Substitutions in a minibinder against an MmcQ/YjbR family protein

The target is a DNA-binding protein of the MmcQ/YjbR family. Its site is made of strands and adjoining loops, and mixes nonpolar side chains with basic and acidic ones.

Target sequence: MVAVTVIDAEEVRRIALSLPQTVEKEAWSMPTFRVAGKMFVTVPDDQTSFAVRCPRYERTELIAAEPEKFWVPPHEASSAWVRVRLSALEDLDELRDILVDSWRQAAPDRLVEAFPTPEPGTGTDTGTGTEKD

Starting binder, a helical design of 69 residues: PSPRELARTLYEENMGRLEERREAIAAARPGLSERELDRLAAADINAAIDRGEKIPPEVRRHFRSFLFQ

Structure prediction before any mutation:
């Protein structure tokens, strides 16, 4: 019997805190995760989704490709953030890739340069992966 | 829904915009502490989300109060 891993808000927290220099800060009674003071992920109150940094043109492509997984609230149309539905994620590797990509957008250059980057396009075909960083 | 619940909903639907505003303040005023940034971003919330919407004063008051809990 293979244990089924639940992809939920606790896994978001665990993986986010595993990233270099990430701290948890409660804002508005919701958890936020920050590196060098910049938020790169937060979990809305109902804990069925999370928000991460994502350039708007990439967000448009992600939503077009997987609208059940990615969306943006109308008030966020101008921001560079995307919402991700936890129940639509395939596995923990996909969750990690999404969180790492957001962390790389928030972290200082020195931390990003010190953080190993997997080769693009190998073994992981997520909608957050751009062919380049 | 209560004004407090509406304020929470407004935050949740605008969190990315609010974070970008916080970052803009930090870039314009280097050296502010995290506490100062949070305070200024909270005070600026109505300006950041008010352009296309009217927010009742009681909702704005609860939104600010919610920030400091």

The binder's first helix runs from the target's Asp45, past Met30, Met39 and Trp81, to the basic Arg34, Lys38 and Arg53. Target loops bearing Trp28 and His75 also meet the binder. No experiment stands behind the structures or binding outcomes described here; all are predictions. Each variant is made from and compared with the working design, the best so far, which is initially the starting binder.

The first variant has alanine in place of Glu12 and arginine in place of Glu34. The predicted effect is strongly negative. Glu12 lies against the target's Met30 and Pro44 and hydrogen-bonds to the Asp45 backbone, while Glu34 only grazes target Lys25. The variant has no reliable pose, so lost packing and repulsion from the lysine are only possible explanations.

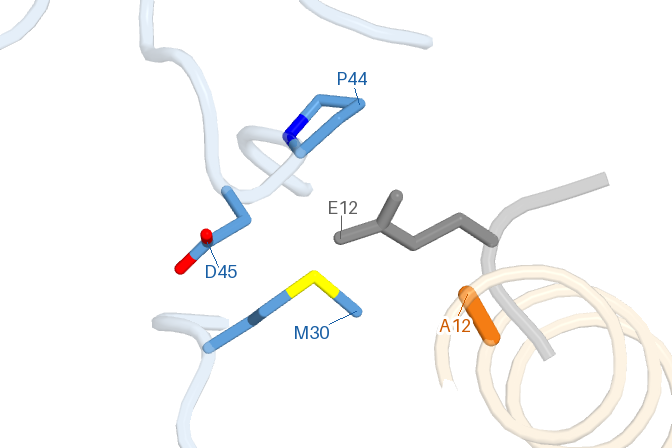
Alanine (orange) in place of Glu12 (gray), overlaid on the earlier pose, with target Met30, Pro44 and Asp45 in blue. Only one of the repeated predictions is pictured each time, with dashes for its possible hydrogen bonds; the discussion ignores those that don't recur across predictions.

Leucine in place of Glu12, with lysine in place of Asn14, is strongly disfavored by the calculation. Leucine offers bulk but cannot make glutamate's side-chain hydrogen bond, and lysine brings length and charge where Asn14 rests on the target's His75. Either could matter, but the complex is too uncertain to show which.

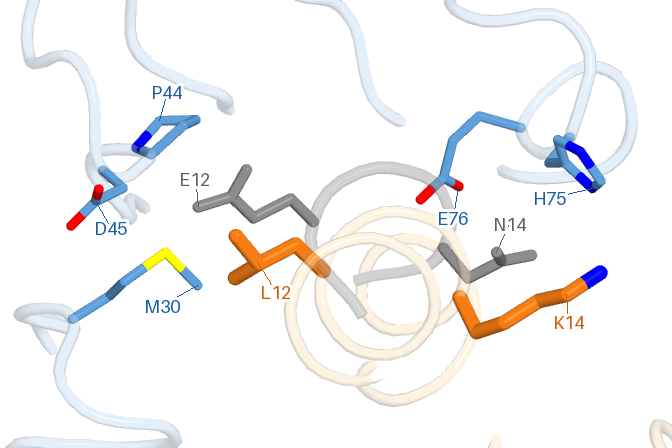
Leucine 12 and lysine 14 overlaid on the earlier pose, with target Met30, Pro44, Asp45, His75 and Glu76.

With valine in place of Arg22 and aspartate in place of Glu53, the design is predicted to bind far worse. Arg22 hydrogen-bonds to the target's Gly37 backbone despite the like charges of Lys25 and Arg34 nearby, and Glu53 hydrogen-bonds to target His75. The shorter replacements may not reach these partners, although no dependable pose confirms this.

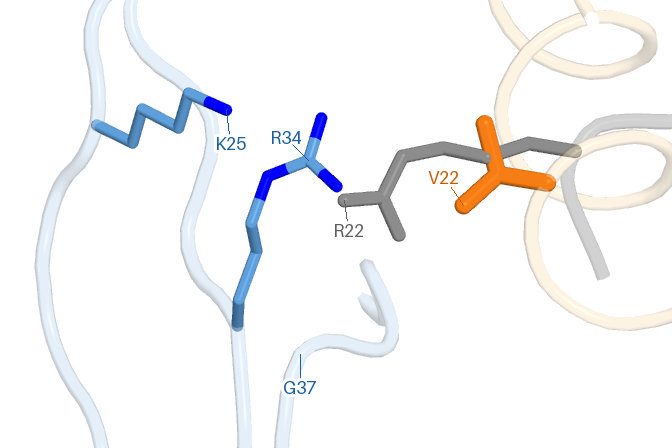
Valine in place of Arg22, overlaid on the earlier pose, with target Lys25, Arg34 and Gly37.

Asparagine in place of Glu20 and glycine in place of Arg22 have a large negative predicted effect. Glu20 sits against the target's Ser79 and hydrogen-bonds to the Ala80 backbone. Asparagine has less reach, glycine removes the side chain that meets target Gly37, and both tend to weaken helices, which may be why the binder cannot be placed reliably.

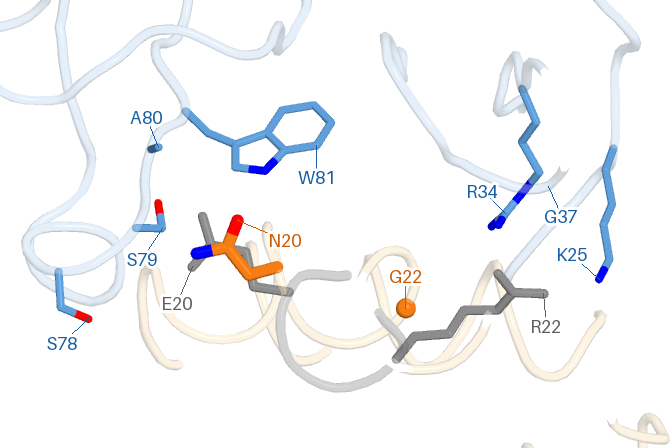
Asparagine 20 and glycine 22 overlaid on the earlier pose, with target Lys25, Arg34, Gly37 and Ser78 to Trp81.

The next variant, with arginine in place of Asn14 and tyrosine in place of Arg22, is heavily disfavored by the calculation. Its position on the target is unresolved. It repeats features of earlier losses, a long cation beside target His75 and removal of the arginine that bonds to target Gly37, without separating their effects.

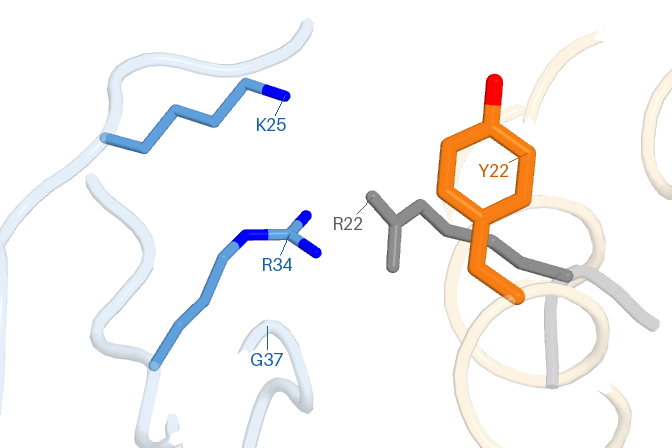
Tyrosine in place of Arg22, overlaid on the earlier pose, with target Lys25, Arg34 and Gly37.

Leucine in place of Glu20 and tryptophan in place of Phe63 give a design predicted to bind much worse. A leucine side chain cannot hydrogen-bond to the target's Ala80, and tryptophan enlarges a residue that only brushes target Trp28. No trustworthy pose emerges to show whether that bulk fits.

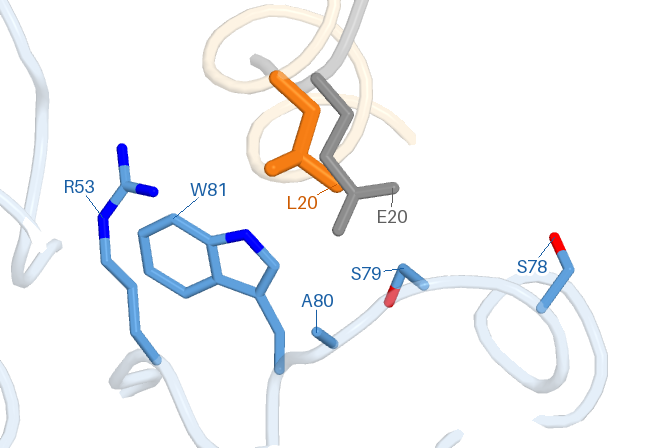
Leucine in place of Glu20, overlaid on the earlier pose, with target Arg53 and Ser78 to Trp81.

For leucine in place of Glu19 and methionine in place of Phe66, the predicted effect is about neutral. Position 19 gives up salt bridges to the target's Arg34 and Arg53 and a hydrogen bond to the Met39 backbone. In a shifted pose, leucine still touches target Met39 and Trp81 and adds Trp28 and Thr42, so nonpolar packing may offset the polar losses. Methionine loses the contact Phe66 has with target Trp28. Neither substitution is kept.

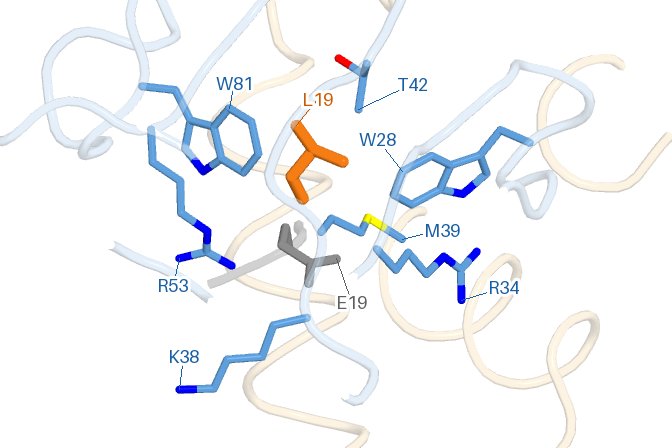
Leucine in place of Glu19, with target Trp28, Arg34, Met39, Thr42, Arg53 and Trp81.

Lysine in place of Gly16, together with tyrosine in place of Glu23, is strongly disfavored by the calculation. The Gly16 backbone hydrogen-bonds to target Glu76, a close approach that may leave little room for lysine. Tyrosine cannot reproduce the salt bridge from Glu23 to target Arg53. The new contacts are too uncertain to describe.

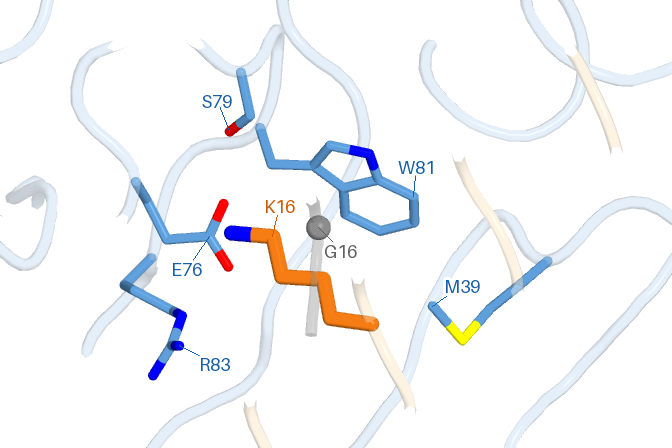
Lysine in place of Gly16, overlaid on the earlier pose, with target Met39, Glu76, Ser79, Trp81 and Arg83.

With serine in place of Arg21 and serine in place of Asn46, the design is predicted to bind far better. Neither position has a persistent target contact before or after, so direct interactions do not explain the gain. Elsewhere, the binder's Ala7 and Arg8 now lie against target Trp28, and Arg8 hydrogen-bonds to its backbone, suggesting an indirect adjustment of the fit. This variant becomes the working design.

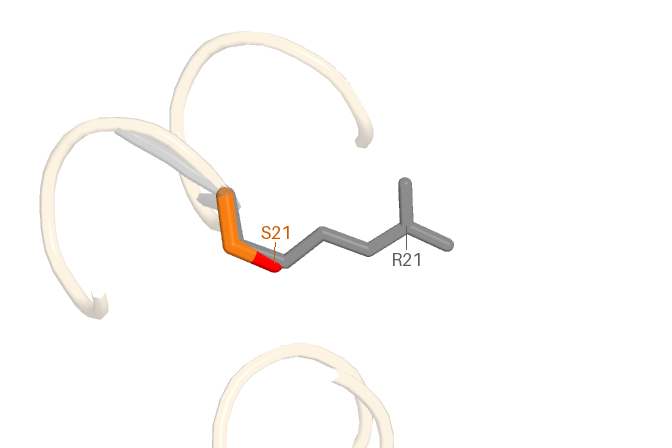
Serine in place of Arg21, with no target residue near enough to be drawn.

Phenylalanine in place of Tyr11 and arginine in place of Glu13 have a negative predicted effect. The ring at position 11 still meets the target's Ala27, Trp28 and Met30, and position 13 still meets His75. The binder's Met15 and Glu23 lose their packing with target Pro44 and Lys38, respectively, while contacts with target His75 and Trp28 are gained elsewhere. These mixed changes offer no clear cause.

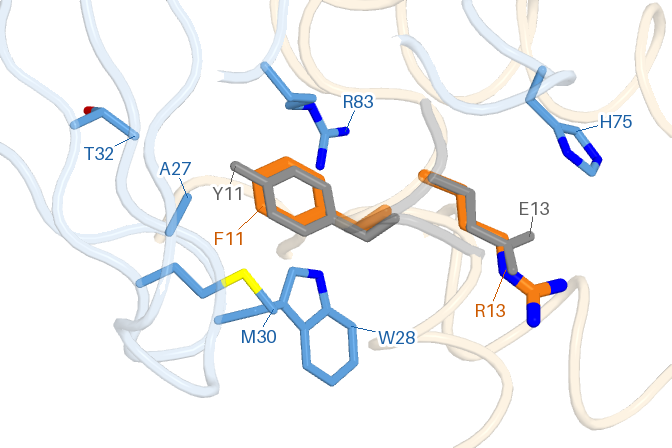
Phenylalanine 11 and arginine 13, with target Ala27, Trp28, Met30, Thr32, His75 and Arg83.

A variant with tyrosine in place of Glu12 and glutamine in place of Glu23 is predicted to bind worse. Tyrosine lies against the target's Met30, Pro44 and Arg83 and hydrogen-bonds to Ser49, but loses the bond to the Asp45 backbone. Glutamine turns the salt bridge with target Arg53 into a hydrogen bond. These losses may outweigh the added packing and the relief of like charges near Asp45.

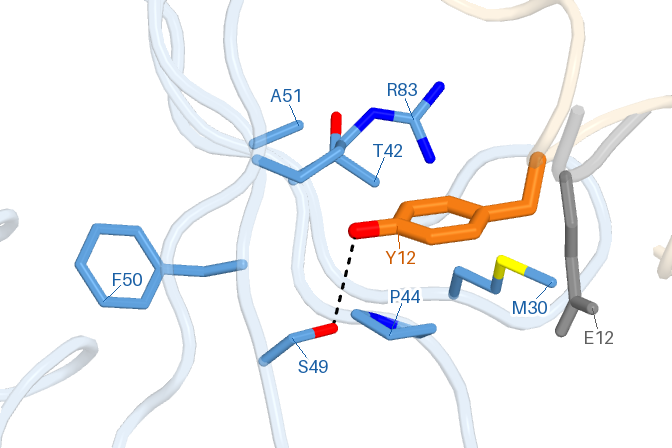
Tyrosine in place of Glu12, with target Met30, Pro44, Ser49 and Arg83.

Arginine in place of Glu20 and isoleucine in place of Leu67 are sharply disfavored by the calculation. Leu67 has only marginal contact with target Trp28 in this working design, so suspicion falls more on position 20, where arginine replaces a hydrogen-bond acceptor with a donor beside the target's Ala80 backbone. No reliable pose is available to check this.

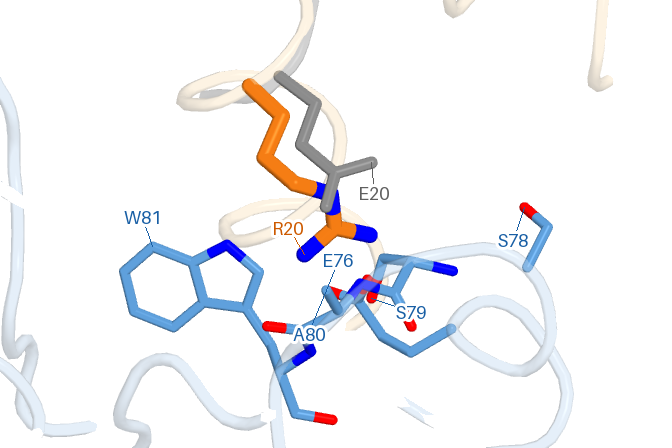
Arginine in place of Glu20, overlaid on the earlier pose, with target Glu76 and Ser78 to Trp81.

With valine in place of Arg17 and aspartate in place of Glu19, the predicted effect is strongly negative, and the binding mode becomes uncertain. Arg17 hydrogen-bonds to the target's His75 backbone and lies along Glu76, a role valine is poorly built for. Aspartate keeps the charge of Glu19 but may be too short to reach target Arg53, or to cover Met39 and Trp81 as glutamate and leucine both do.

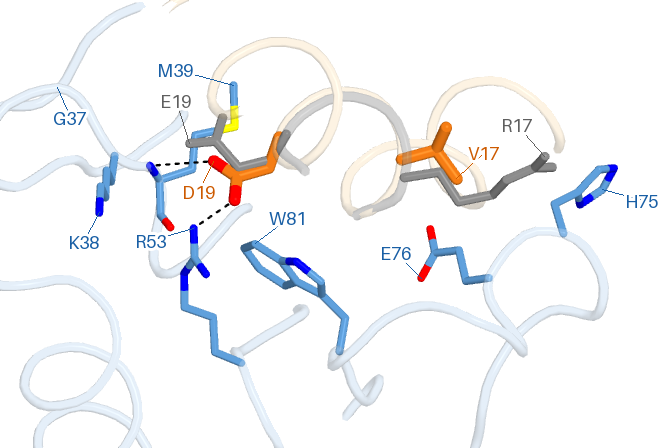
Aspartate 19 and valine 17, with target Met39, Arg53, His75, Glu76 and Trp81.

Isoleucine in place of Phe66, with leucine in place of Gln69, is disfavored by the calculation. Isoleucine preserves contact with target Trp28, but leucine loses the hold Gln69 has on target Glu26 and Ala27. The hydrogen bond from binder Arg22 to target Gly37 also disappears, though the earlier neutral variant loses it too, so it is unlikely to be the whole cause.

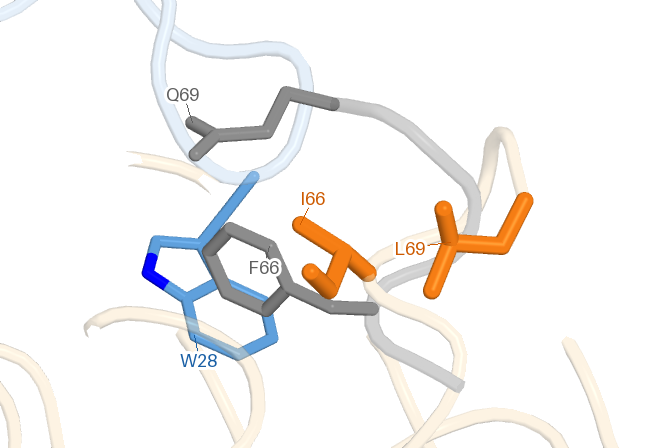
Leucine 69 and isoleucine 66, with target Trp28 and the old binder overlaid on the new pose.

Valine in place of Tyr11 and serine in place of Asn14 have a large positive predicted effect. Tyr11 rests against the target's Ala27, Trp28 and Met30, and Asn14 against His75, whereas the smaller replacements only skim the surface. The binder's Ala7 and Arg8 leave target Trp28, and Arg8 now hydrogen-bonds to the Ser29 backbone. Binder Leu10 and Glu12 gain packing with target His75 and Asp45, respectively. Less bulk may let the helix settle more favorably, though neither substitution can be credited alone. Both join the working design.

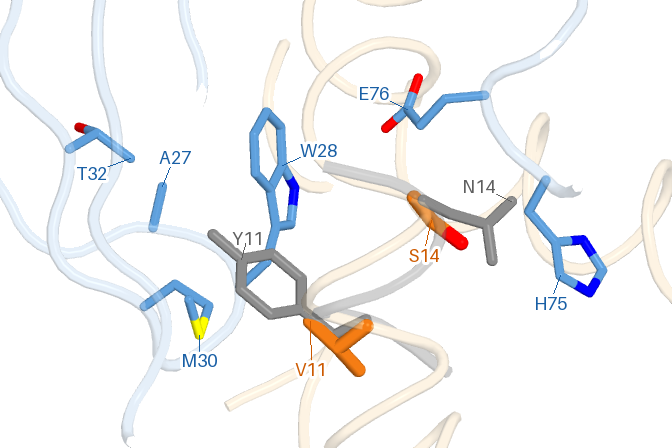
Valine 11 and serine 14, with target Ala27, Trp28, Met30, Thr32, His75 and Glu76.

With methionine in place of Ala42 and leucine in place of Ile49, the design is predicted to bind far worse. Methionine presses against target Trp28, which alanine scarcely reaches, and leucine retains the contact with target His75. However, binder Leu67 loses Trp28, and Arg8 and Glu12 lose their packing with target Asp45. Extra bulk on the second helix may disturb the fit elsewhere.

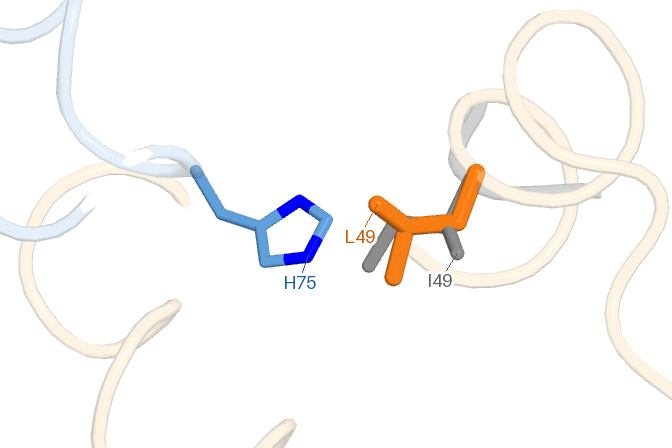
Leucine in place of Ile49, with target His75.

Tyrosine in place of both Glu20 and Glu34 is strongly disfavored by the calculation. In this working design Glu34 forms salt bridges with the target's Lys25 and Arg34, and Glu20 still engages Ser79 and the Ala80 backbone. Large neutral rings are probably poor substitutes for these carboxylates, and no convincing pose results.

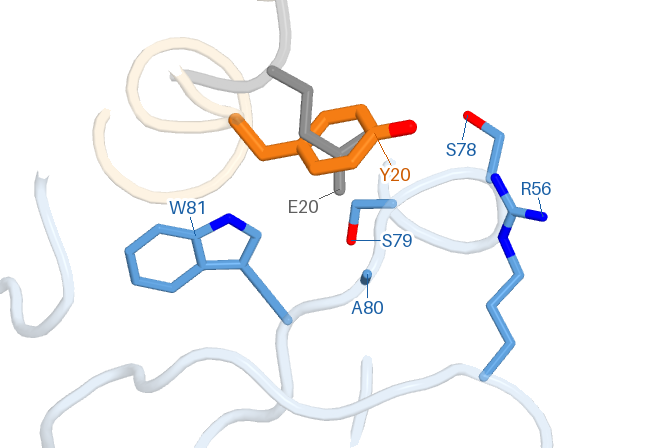
Tyrosine in place of Glu20, with target Arg56 and Ser78 to Trp81.

Arginine in place of Ser14 and leucine in place of Phe66 yield a design predicted to bind much worse, with no dependable placement. Arginine puts a long cation where serine lightly touches the target's His75 and Glu76. Phe66 now lies against target Ser29 and hydrogen-bonds to it through the backbone, an arrangement that leucine may unsettle.

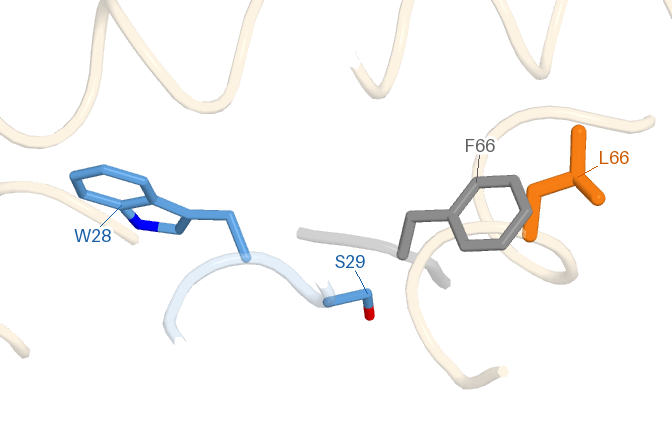
Leucine in place of Phe66, overlaid on the earlier pose, with target Trp28 and Ser29.

The best design overall carries valine in place of Tyr11 and serine in place of Asn14, Arg21 and Asn46. It is predicted to bind far better than the starting binder, with a confidently modelled interface.

Final sequence: PSPRELARTLVEESMGRLEESREAIAAARPGLSERELDRLAAADISAAIDRGEKIPPEVRRHFRSFLFQ

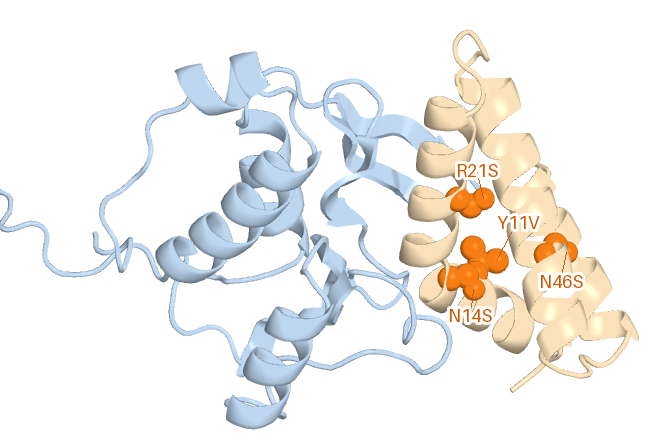
The final complex, with the target pale blue, the binder pale orange and side chains that differ from the start as orange spheres.

The predictions favor an interface carried by the binder's first helix, although paired substitutions make each positional preference an inference. They favor glutamate at 12 and 20, bonding to the target's Asp45 and Ala80 backbones, and arginine at 17 and 22, bonding to the His75 and Gly37 backbones. Acidic side chains at binder positions 23, 34 and 38 complement the target's basic patch, and Arg8 pairs with target Asp45. Binder Met15, never varied, covers the nonpolar center, and position 19 appears to need enough length to reach target Met39 and Trp81. On the third helix, Phe66 and Leu67 hold the target's Ser29 and Trp28.

The predictions also favor small residues at binder positions 11 and 14, glycine retained at 16, and the serine pair at 21 and 46. They argue against long cations at 14, replacement of Glu20 or Arg22, and probably added bulk at 42. More contact at a single position is a poor guide for this target, since both large predicted gains come from smaller side chains that touch it lightly or not at all.